The target is an acyl-CoA thioesterase from Actinomycetes, possibly one domain of it: MSSSVHGEPRIRVPLRWRDLDHQGHVYHATMLTLLDEARTQWLSESIGVQSADTYVVARIEIDYLAEVTMECQEIEVTFGVSRVGRRSITTDELVTSPDGVELARAAVVVVLWDRDGHHSRELTATERTRAQQWLPTNSEVEFHA

The starting binder is an antibody Fv: VH: QVQLVQSGAELKKPGSSVKVSCKASGYKFKEYAMNWVKQAPGQGLEWIGRIVQYNGKTHYNQDFKDKATLTVDKSTNTAYMELSSLRSEDTAVYYCARMRSPGLEDWGQGTLVTVSS VL: DIQMTQSPSTLSASVGDRVTITCKASENVFLLLSWYQQKPGKAPKLLIYGIPYLHTGVPSRFSGSGSGTDFTLTISSLQPDDFATYYCGQPSFYTQTFGQGTKVEVK

This is the structural model for those sequences.
Amino acid sequence: MSSSVHGEPRIRVPLRWRDLDHQGHVYHATMLTLLDEARTQWLSESIGVQSADTYVVARIEIDYLAEVTMECQEIEVTFGVSRVGRRSITTDELVTSPDGVELARAAVVVVLWDRDGHHSRELTATERTRAQQWLPTNSEVEFHA
Amino acid sequence: QVQLVQSGAELKKPGSSVKVSCKASGYKFKEYAMNWVKQAPGQGLEWIGRIVQYNGKTHYNQDFKDKATLTVDKSTNTAYMELSSLRSEDTAVYYCARMRSPGLEDWGQGTLVTVSS
Amino acid sequence: DIQMTQSPSTLSASVGDRVTITCKASENVFLLLSWYQQKPGKAPKLLIYGIPYLHTGVPSRFSGSGSGTDFTLTISSLQPDDFATYYCGQPSFYTQTFGQGTKVEVK
């Protein structure tokens, strides 16, 4: 039953002509926007973070591995969770073309946000339970570290 | 439903060539790369290369770059692998496999190529 | 190329046993790790992708774990259908590499 405790890890994001720079490539800053589109969808579907309980990105580490052009028409982002904190979730985000070319790797610290209070908030019990189901548990690894 | 149907077994003499086909159905052929994998008798899996259906670009395992040639025919949704200058160590089952990162999601049934004098 | 080393090469087990197979990559592979099952005379089948994610139709007794370079496939209670050879694999931008395989056989 563990296979049904988390949703689909892969989110497809179509590319639009406005996503391309004058050289016909996805500009590096636009890649971050495309990732945010995928992450917003993944947070809603998999963790339960709704628009009223918005989030902020506190940190992004990203490696750009290949050029992205309109040839691929869409990208696919595969989500993983590496850490669940009191107020944050750290994601691993793999970006590929449909033909399997690795385009980017990112690690992102997502901080849950109380929009009305203008401050970070704790994960709800539901958000925490769902996020923890995404951890690639290495219980034997903790023993060895 | 994704299906990859490969051509039948081949018996070849040393020095000849063989062209194995892999006909795809059940998905948009141009949207996914096709990989080819060798499995010699009693051995593990060895990646040969991949071809991007949309533009025909290829990426080869260096050990196979002078042995294998990968092509596609987009009008028939068919991928091909040609092995040249066959030798006895080319005797193996050859698989095509559709990639959806990070995995080889769908596999053909395999094509046995036997090279003997 | 990224080299994948599986352990053990052969494992004898009985129905009901918990089976653990390990895979070590020569460098960090991020989320790029998958597991395949192969029975004699049959094509490999994707079992697990992206480290822990079960492919459609795979029983929940299979699980994947790990990060970075060290990965584990676990079968929580071995069934008769699970006697097979298992491979880990990783695609990189230009290459696909596989572990050498682990044969799980009847004790």

Antibody residues carry HC or LC for heavy or light chain, and unprefixed residues belong to the target. Numbering runs sequentially along each chain.

The site spans several strands and their surrounding loops. The HC faces a charged patch that includes R10, R12, E71, E74, E76 and D99. The LC covers T78, D92, L94 and R105 and reaches across to H6, P9, W134 and P136. Every structure and binding effect here is computed, with nothing measured in the lab. Each candidate modifies the best design so far, called the parent.

## Candidate 1: LC Y94Q

LC Y94, in CDR-L3, makes no steady contact with the target. Replacing it with glutamine is predicted to be neutral, and the parent stays. The glutamine finds no partner either, which probably explains the indifference.

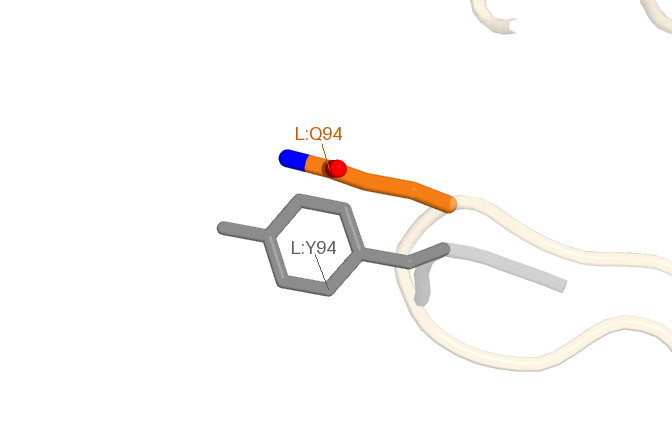
LC Y94Q, with the old side chain gray and the new one orange; target residues, blue in other close-ups, are too distant to appear. These views use one predicted model apiece and draw its polar contacts as dashes; the text follows the consensus of the predictions, so the two can differ.

## Candidate 2: HC Y54R/LC P52I

HC Y54 in CDR-H2 rests against E71, and LC P52 in CDR-L2 against P136. Predicted affinity increases greatly, making this the new parent.

The arginine stays on E71, whose charge it complements. The isoleucine keeps P136, adds packing with H6 and W134, and hydrogen-bonds to H6 through its backbone. LC G66 also gains a backbone bond to P136. Fuller nonpolar packing and better charge matching may both contribute.

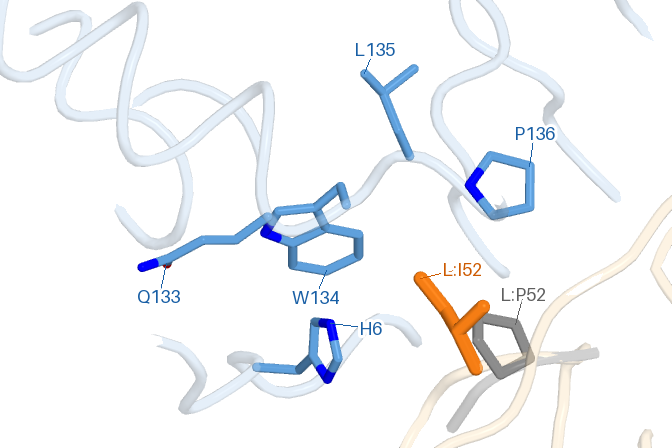
LC P52I beside H6, W134 and P136.

## Candidate 3: HC R100D/LC F93M

HC R100 in CDR-H3 forms a salt bridge with E76, despite lying against R10 and near R12. LC F93 in CDR-L3 touches V101. The pair is predicted to be strongly deleterious and is dropped.

No reliable bound structure emerges. Aspartate might seem suited to the two target arginines, but it sacrifices the salt bridge and could repel E76. The methionine may share the blame.

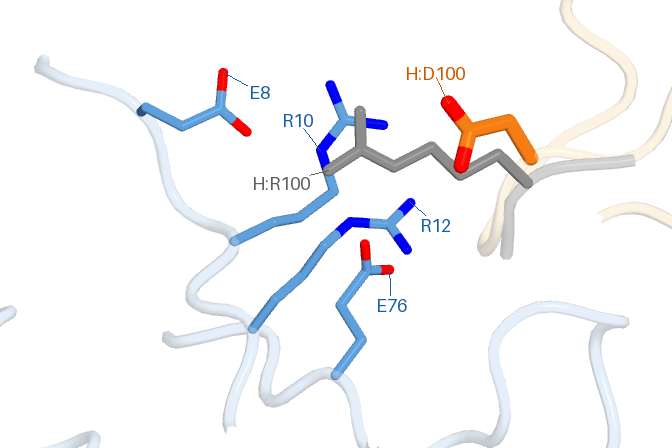
HC R100D among E8, R10, R12 and E76.

## Candidate 4: HC E31K/HC V52T

In CDR-H1, HC E31 sits near the similarly negative E74, while HC V52 in CDR-H2 contacts D99. Predicted affinity increases, and both changes carry forward.

The lysine forms a salt bridge with E74, lies against P98 and makes a backbone hydrogen bond with D99. The threonine keeps its D99 contact. Turning repulsion into attraction plausibly outweighs placing lysine near R12 and losing the bond from HC Y32 to R12, though neither change is tested alone.

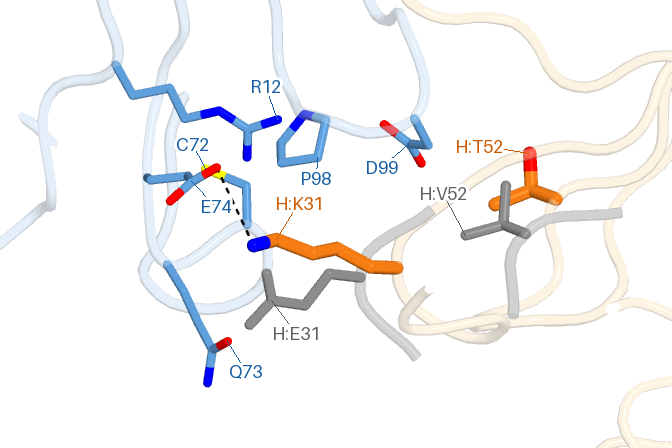
HC E31K/HC V52T with R12, E74, P98 and D99.

## Candidate 5: HC T52P/HC S101E

HC T52 touches D99, and HC S101 in CDR-H3 touches T96. Here predicted affinity decreases, so the parent stands.

Both contacts survive and the glutamate also reaches G100, but HC P102 leaves T78 and LC Y49 loses its hydrogen bond to R10. A rigid proline or a longer, charged side chain may displace its neighbours.

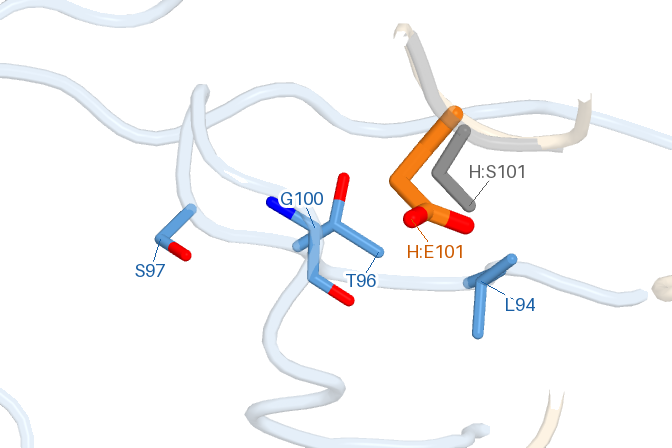
HC S101E near L94, T96 and G100.

## Candidate 6: LC L31P/LC I52P

LC L31 in CDR-L1 lies against T78 and D92, and LC I52 against W134 and P136. With prolines at both positions, predicted affinity decreases sharply, and neither is kept.

The antibody can no longer be placed with confidence. One change undoes part of candidate 2, while the other may distort CDR-L1 by constraining its backbone.

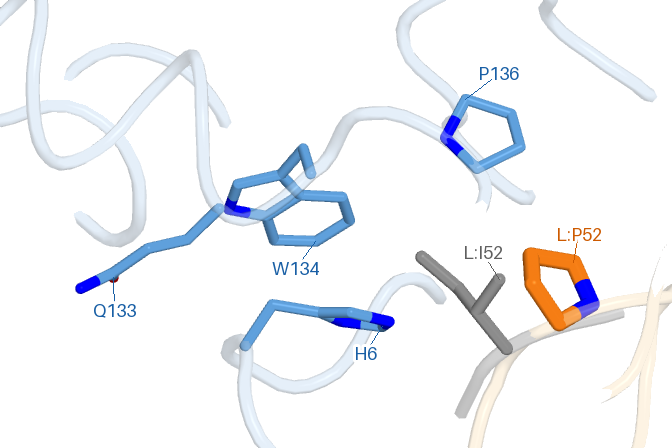
LC I52P next to H6, W134 and P136.

## Candidate 7: LC Y53F/LC S92K

LC Y53 in CDR-L2 contacts P9 and W134 and hydrogen-bonds to the F79 backbone. LC S92 in CDR-L3 hydrogen-bonds to E102. The combination is predicted to be deleterious and is set aside.

Both bonds disappear. Phenylalanine preserves the packing and adds H6, whereas lysine ends up near the positive R105, suggesting a cost from repulsion.

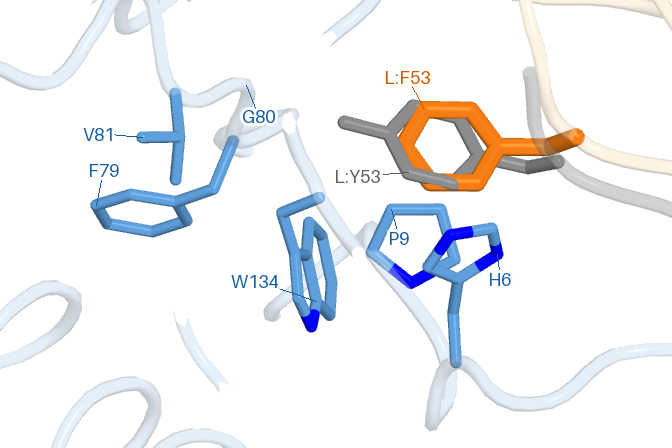
LC Y53F with H6, P9, F79 and W134.

## Candidate 8: LC Y49W/LC Y53L

The framework residue LC Y49 lies along P9 and R10, hydrogen-bonding to E8 and R10. LC Y53 meets P9, F79 and W134. Predicted affinity is about unchanged, and the parent remains.

The tyrosines' hydrogen bonds go, but tryptophan adds T78, leucine adds V5, and HC S101 gains bonds to R10 and T96. The gains and losses may cancel.

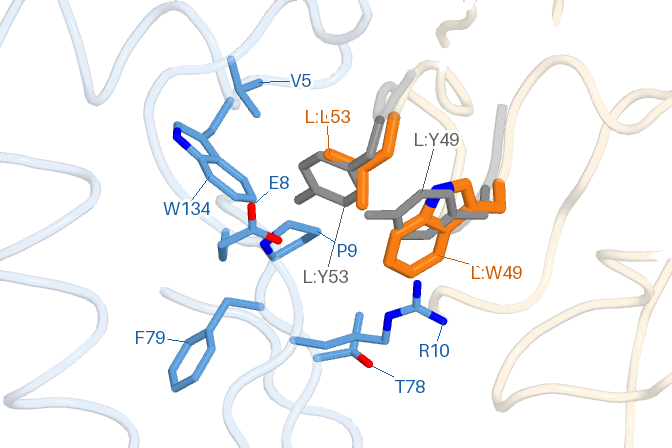
LC Y49W/LC Y53L among V5, P9, R10, T78 and W134.

## Candidate 9: HC T52S/HC M99Q

HC T52 rests on D99, while HC M99 in CDR-H3 only grazes P98. The changes are predicted to be neutral and are not adopted.

Serine trades packing for a hydrogen bond to D99, apparently an even exchange. Glutamine remains at the fringe of the interface.

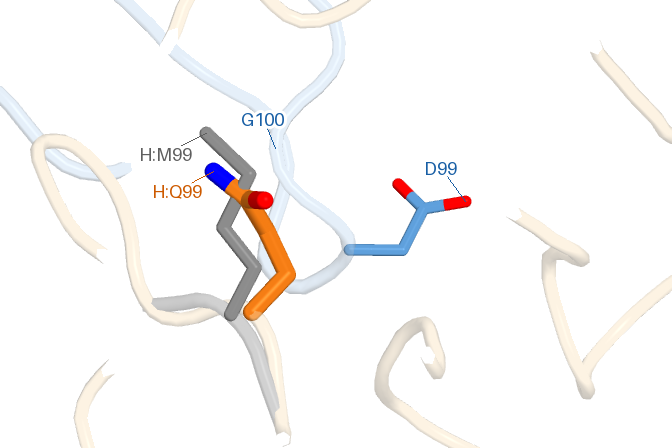
HC M99Q near D99 and G100.

## Candidate 10: LC L31Y/LC L54F

LC L31 sits on T78 and D92, and LC L54 in CDR-L2 just brushes S3. A large decrease in predicted affinity leaves the parent in place.

There is no trustworthy complex to inspect. As in candidate 6, replacing the closely packed LC L31 is the likelier cause, perhaps here because tyrosine is too bulky, but neither candidate isolates it.

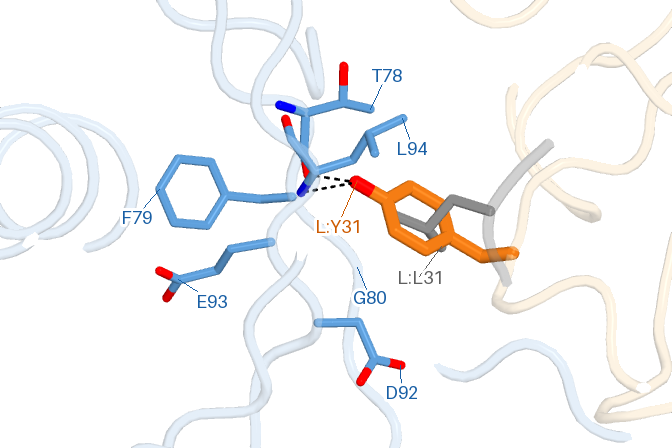
LC L31Y beside T78, D92 and L94.

## Candidate 11: LC S92K

LC S92, the hydrogen-bond partner of E102, now changes alone. Predicted affinity decreases, so the serine stays.

The lysine again loses E102 and approaches R105, and a new salt bridge from HC R50 to D99 evidently fails to compensate. This change could therefore account for candidate 7 without any harm from the phenylalanine.

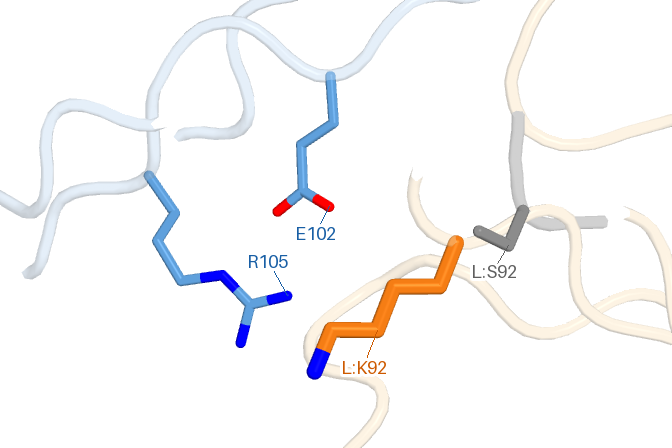
LC S92K with E102 and R105.

## Candidate 12: HC P102I/LC F30R

HC P102 in CDR-H3 touches T78. In CDR-L1, LC F30 spreads across D92, E93, L94 and R105. The pair is predicted to be highly deleterious and is discarded.

Isoleucine retains T78, but arginine exchanges the ring's broad packing for a salt bridge with D92. That is probably a poor trade, since even charged target residues offer carbon surfaces for a ring to cover.

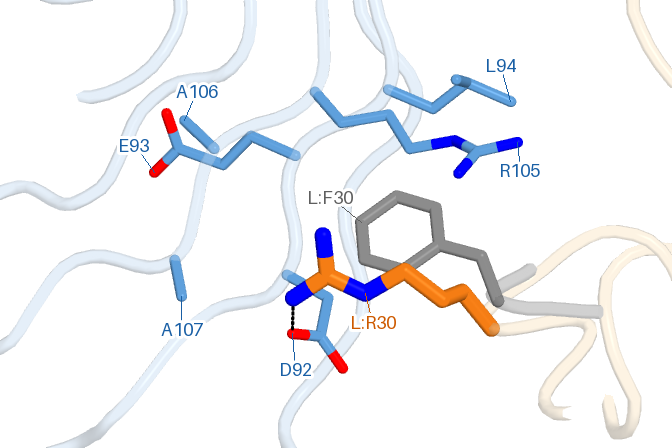
LC F30R facing D92, E93, L94 and R105.

## Candidate 13: LC F30L/LC I52V

Two nonpolar residues shrink: LC F30 on the patch around L94, and LC I52 on W134 and P136. Predicted affinity decreases steeply, and the parent is retained.

Leucine loses E93 and L94, and valine loses W134. Hydrophobic character alone seems insufficient when a side chain lacks the reach or shape, though the two costs cannot be separated.

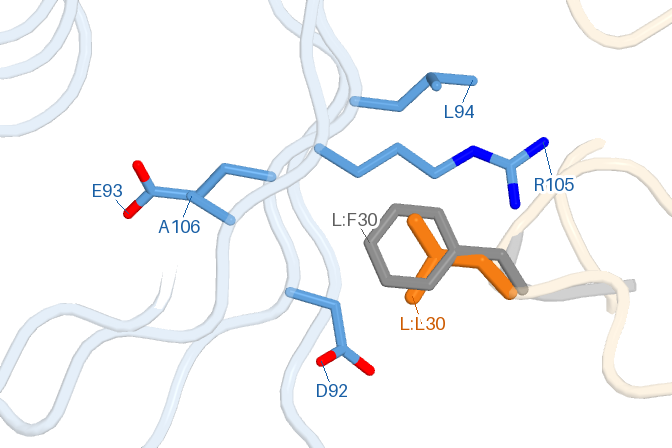
LC F30L beside D92, E93, L94 and R105.

## Candidate 14: HC A33H/HC P102L

HC A33 in CDR-H1 scarcely reaches D99, and HC P102 contacts T78. Enlarging both is predicted to be deleterious, so neither change is kept.

Histidine gains packing and a hydrogen bond with D99, and leucine holds T78. However, HC K31 loses its contacts with E74, P98 and D99, so the local gain may come at a neighbour's expense.

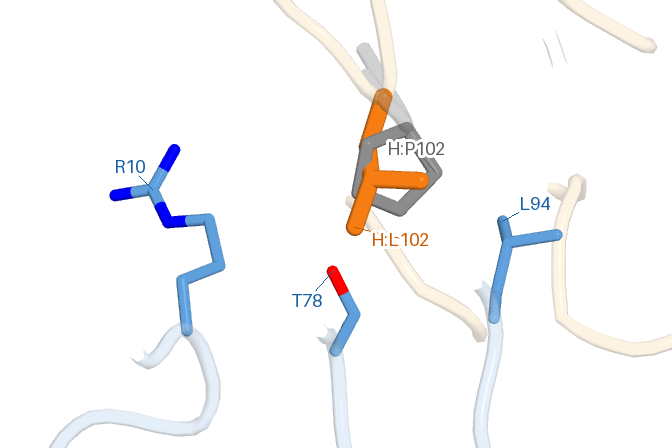
HC P102L near R10, T78 and L94.

## Candidate 15: LC L32V/LC L54D

LC L32 in CDR-L1 leans on L94, and LC L54 lightly touches S3. Predicted affinity decreases, and the parent carries on.

Valine still meets L94, aspartate has no steady partner, and LC F93 loses a backbone hydrogen bond to E102. These modest shifts do not clearly explain the result.

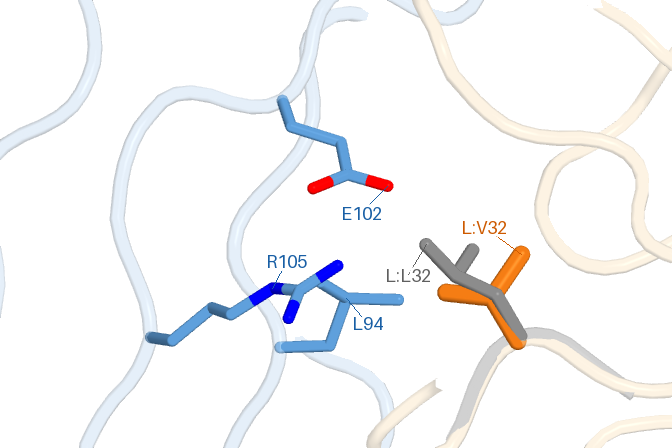
LC L32V with L94, E102 and R105.

## Candidate 16: LC F30S/LC Y53V

Two rings are replaced: LC F30, which covers D92 through L94 and R105, and LC Y53, which meets P9, F79 and W134. The result is predicted to be strongly deleterious and is not carried forward.

Serine keeps only R105, and valine only P9. A large loss accompanies every replacement of LC F30, which points to that ring, although it never changes alone.

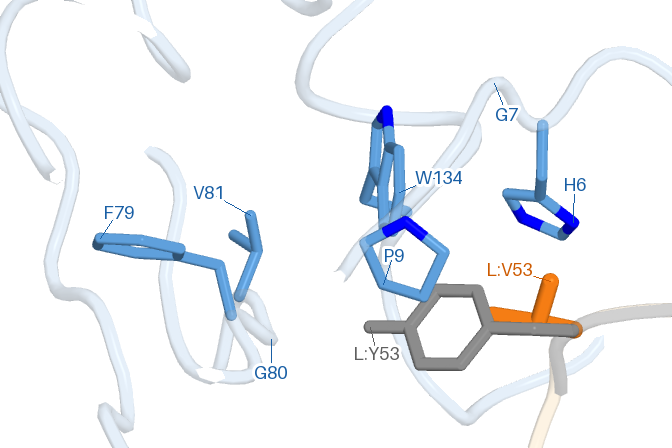
LC Y53V near H6, P9, F79 and W134.

## Candidate 17: LC Y53N

This time LC Y53, packed against P9 and W134 and bonded to the F79 backbone, changes by itself. Asparagine is predicted to be beneficial, and the candidate becomes the parent.

The new side chain keeps P9 and hydrogen-bonds to H6, giving up W134 and F79, while LC Y49 loses its bond to E8. A compact polar partner for H6 appears to suit this spot better than the ring.

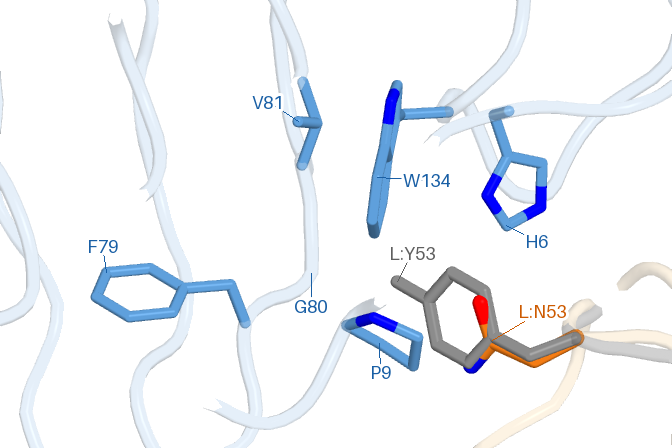
LC Y53N with H6, P9, F79 and W134.

## What this target wants

The best design is candidate 17, which combines HC E31K/V52T/Y54R with LC P52I/Y53N and has far higher predicted affinity than the start: VH: QVQLVQSGAELKKPGSSVKVSCKASGYKFKKYAMNWVKQAPGQGLEWIGRITQRNGKTHYNQDFKDKATLTVDKSTNTAYMELSSLRSEDTAVYYCARMRSPGLEDWGQGTLVTVSS VL: DIQMTQSPSTLSASVGDRVTITCKASENVFLLLSWYQQKPGKAPKLLIYGIINLHTGVPSRFSGSGSGTDFTLTISSLQPDDFATYYCGQPSFYTQTFGQGTKVEVK

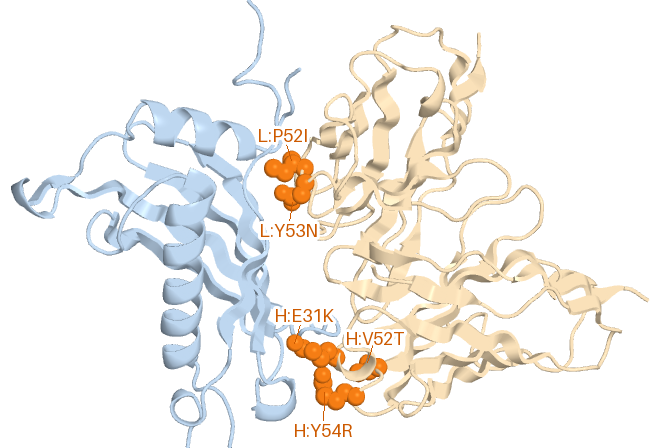
The final complex, with the target pale blue, the binder pale orange and the changed side chains as orange spheres.

On the LC side, the predictions favor well-fitted nonpolar residues: an aromatic ring at LC 30 over L94 and its charged neighbours, leucine at LC 31 against T78 and D92, and isoleucine at LC 52 reaching W134 and P136. At LC 53, they favor a small amide that can bond to H6.

On the HC side, they favor positive charges facing target acids. In the confidently modelled final complex, HC K31 pairs with E74, HC R54 with E71 and D99, and HC R100 with E76, while the acidic HC E105 pairs with R10. A small hydroxyl-bearing residue fits at HC 52 beside D99.

The predictions argue against lysine at LC 92 near R105. More tentatively, because these changes come in pairs, they also discourage replacing LC F30 or LC L31, shortening LC I52, reversing the charge of HC R100, and adding bulk at HC 33, HC 101 or HC 102.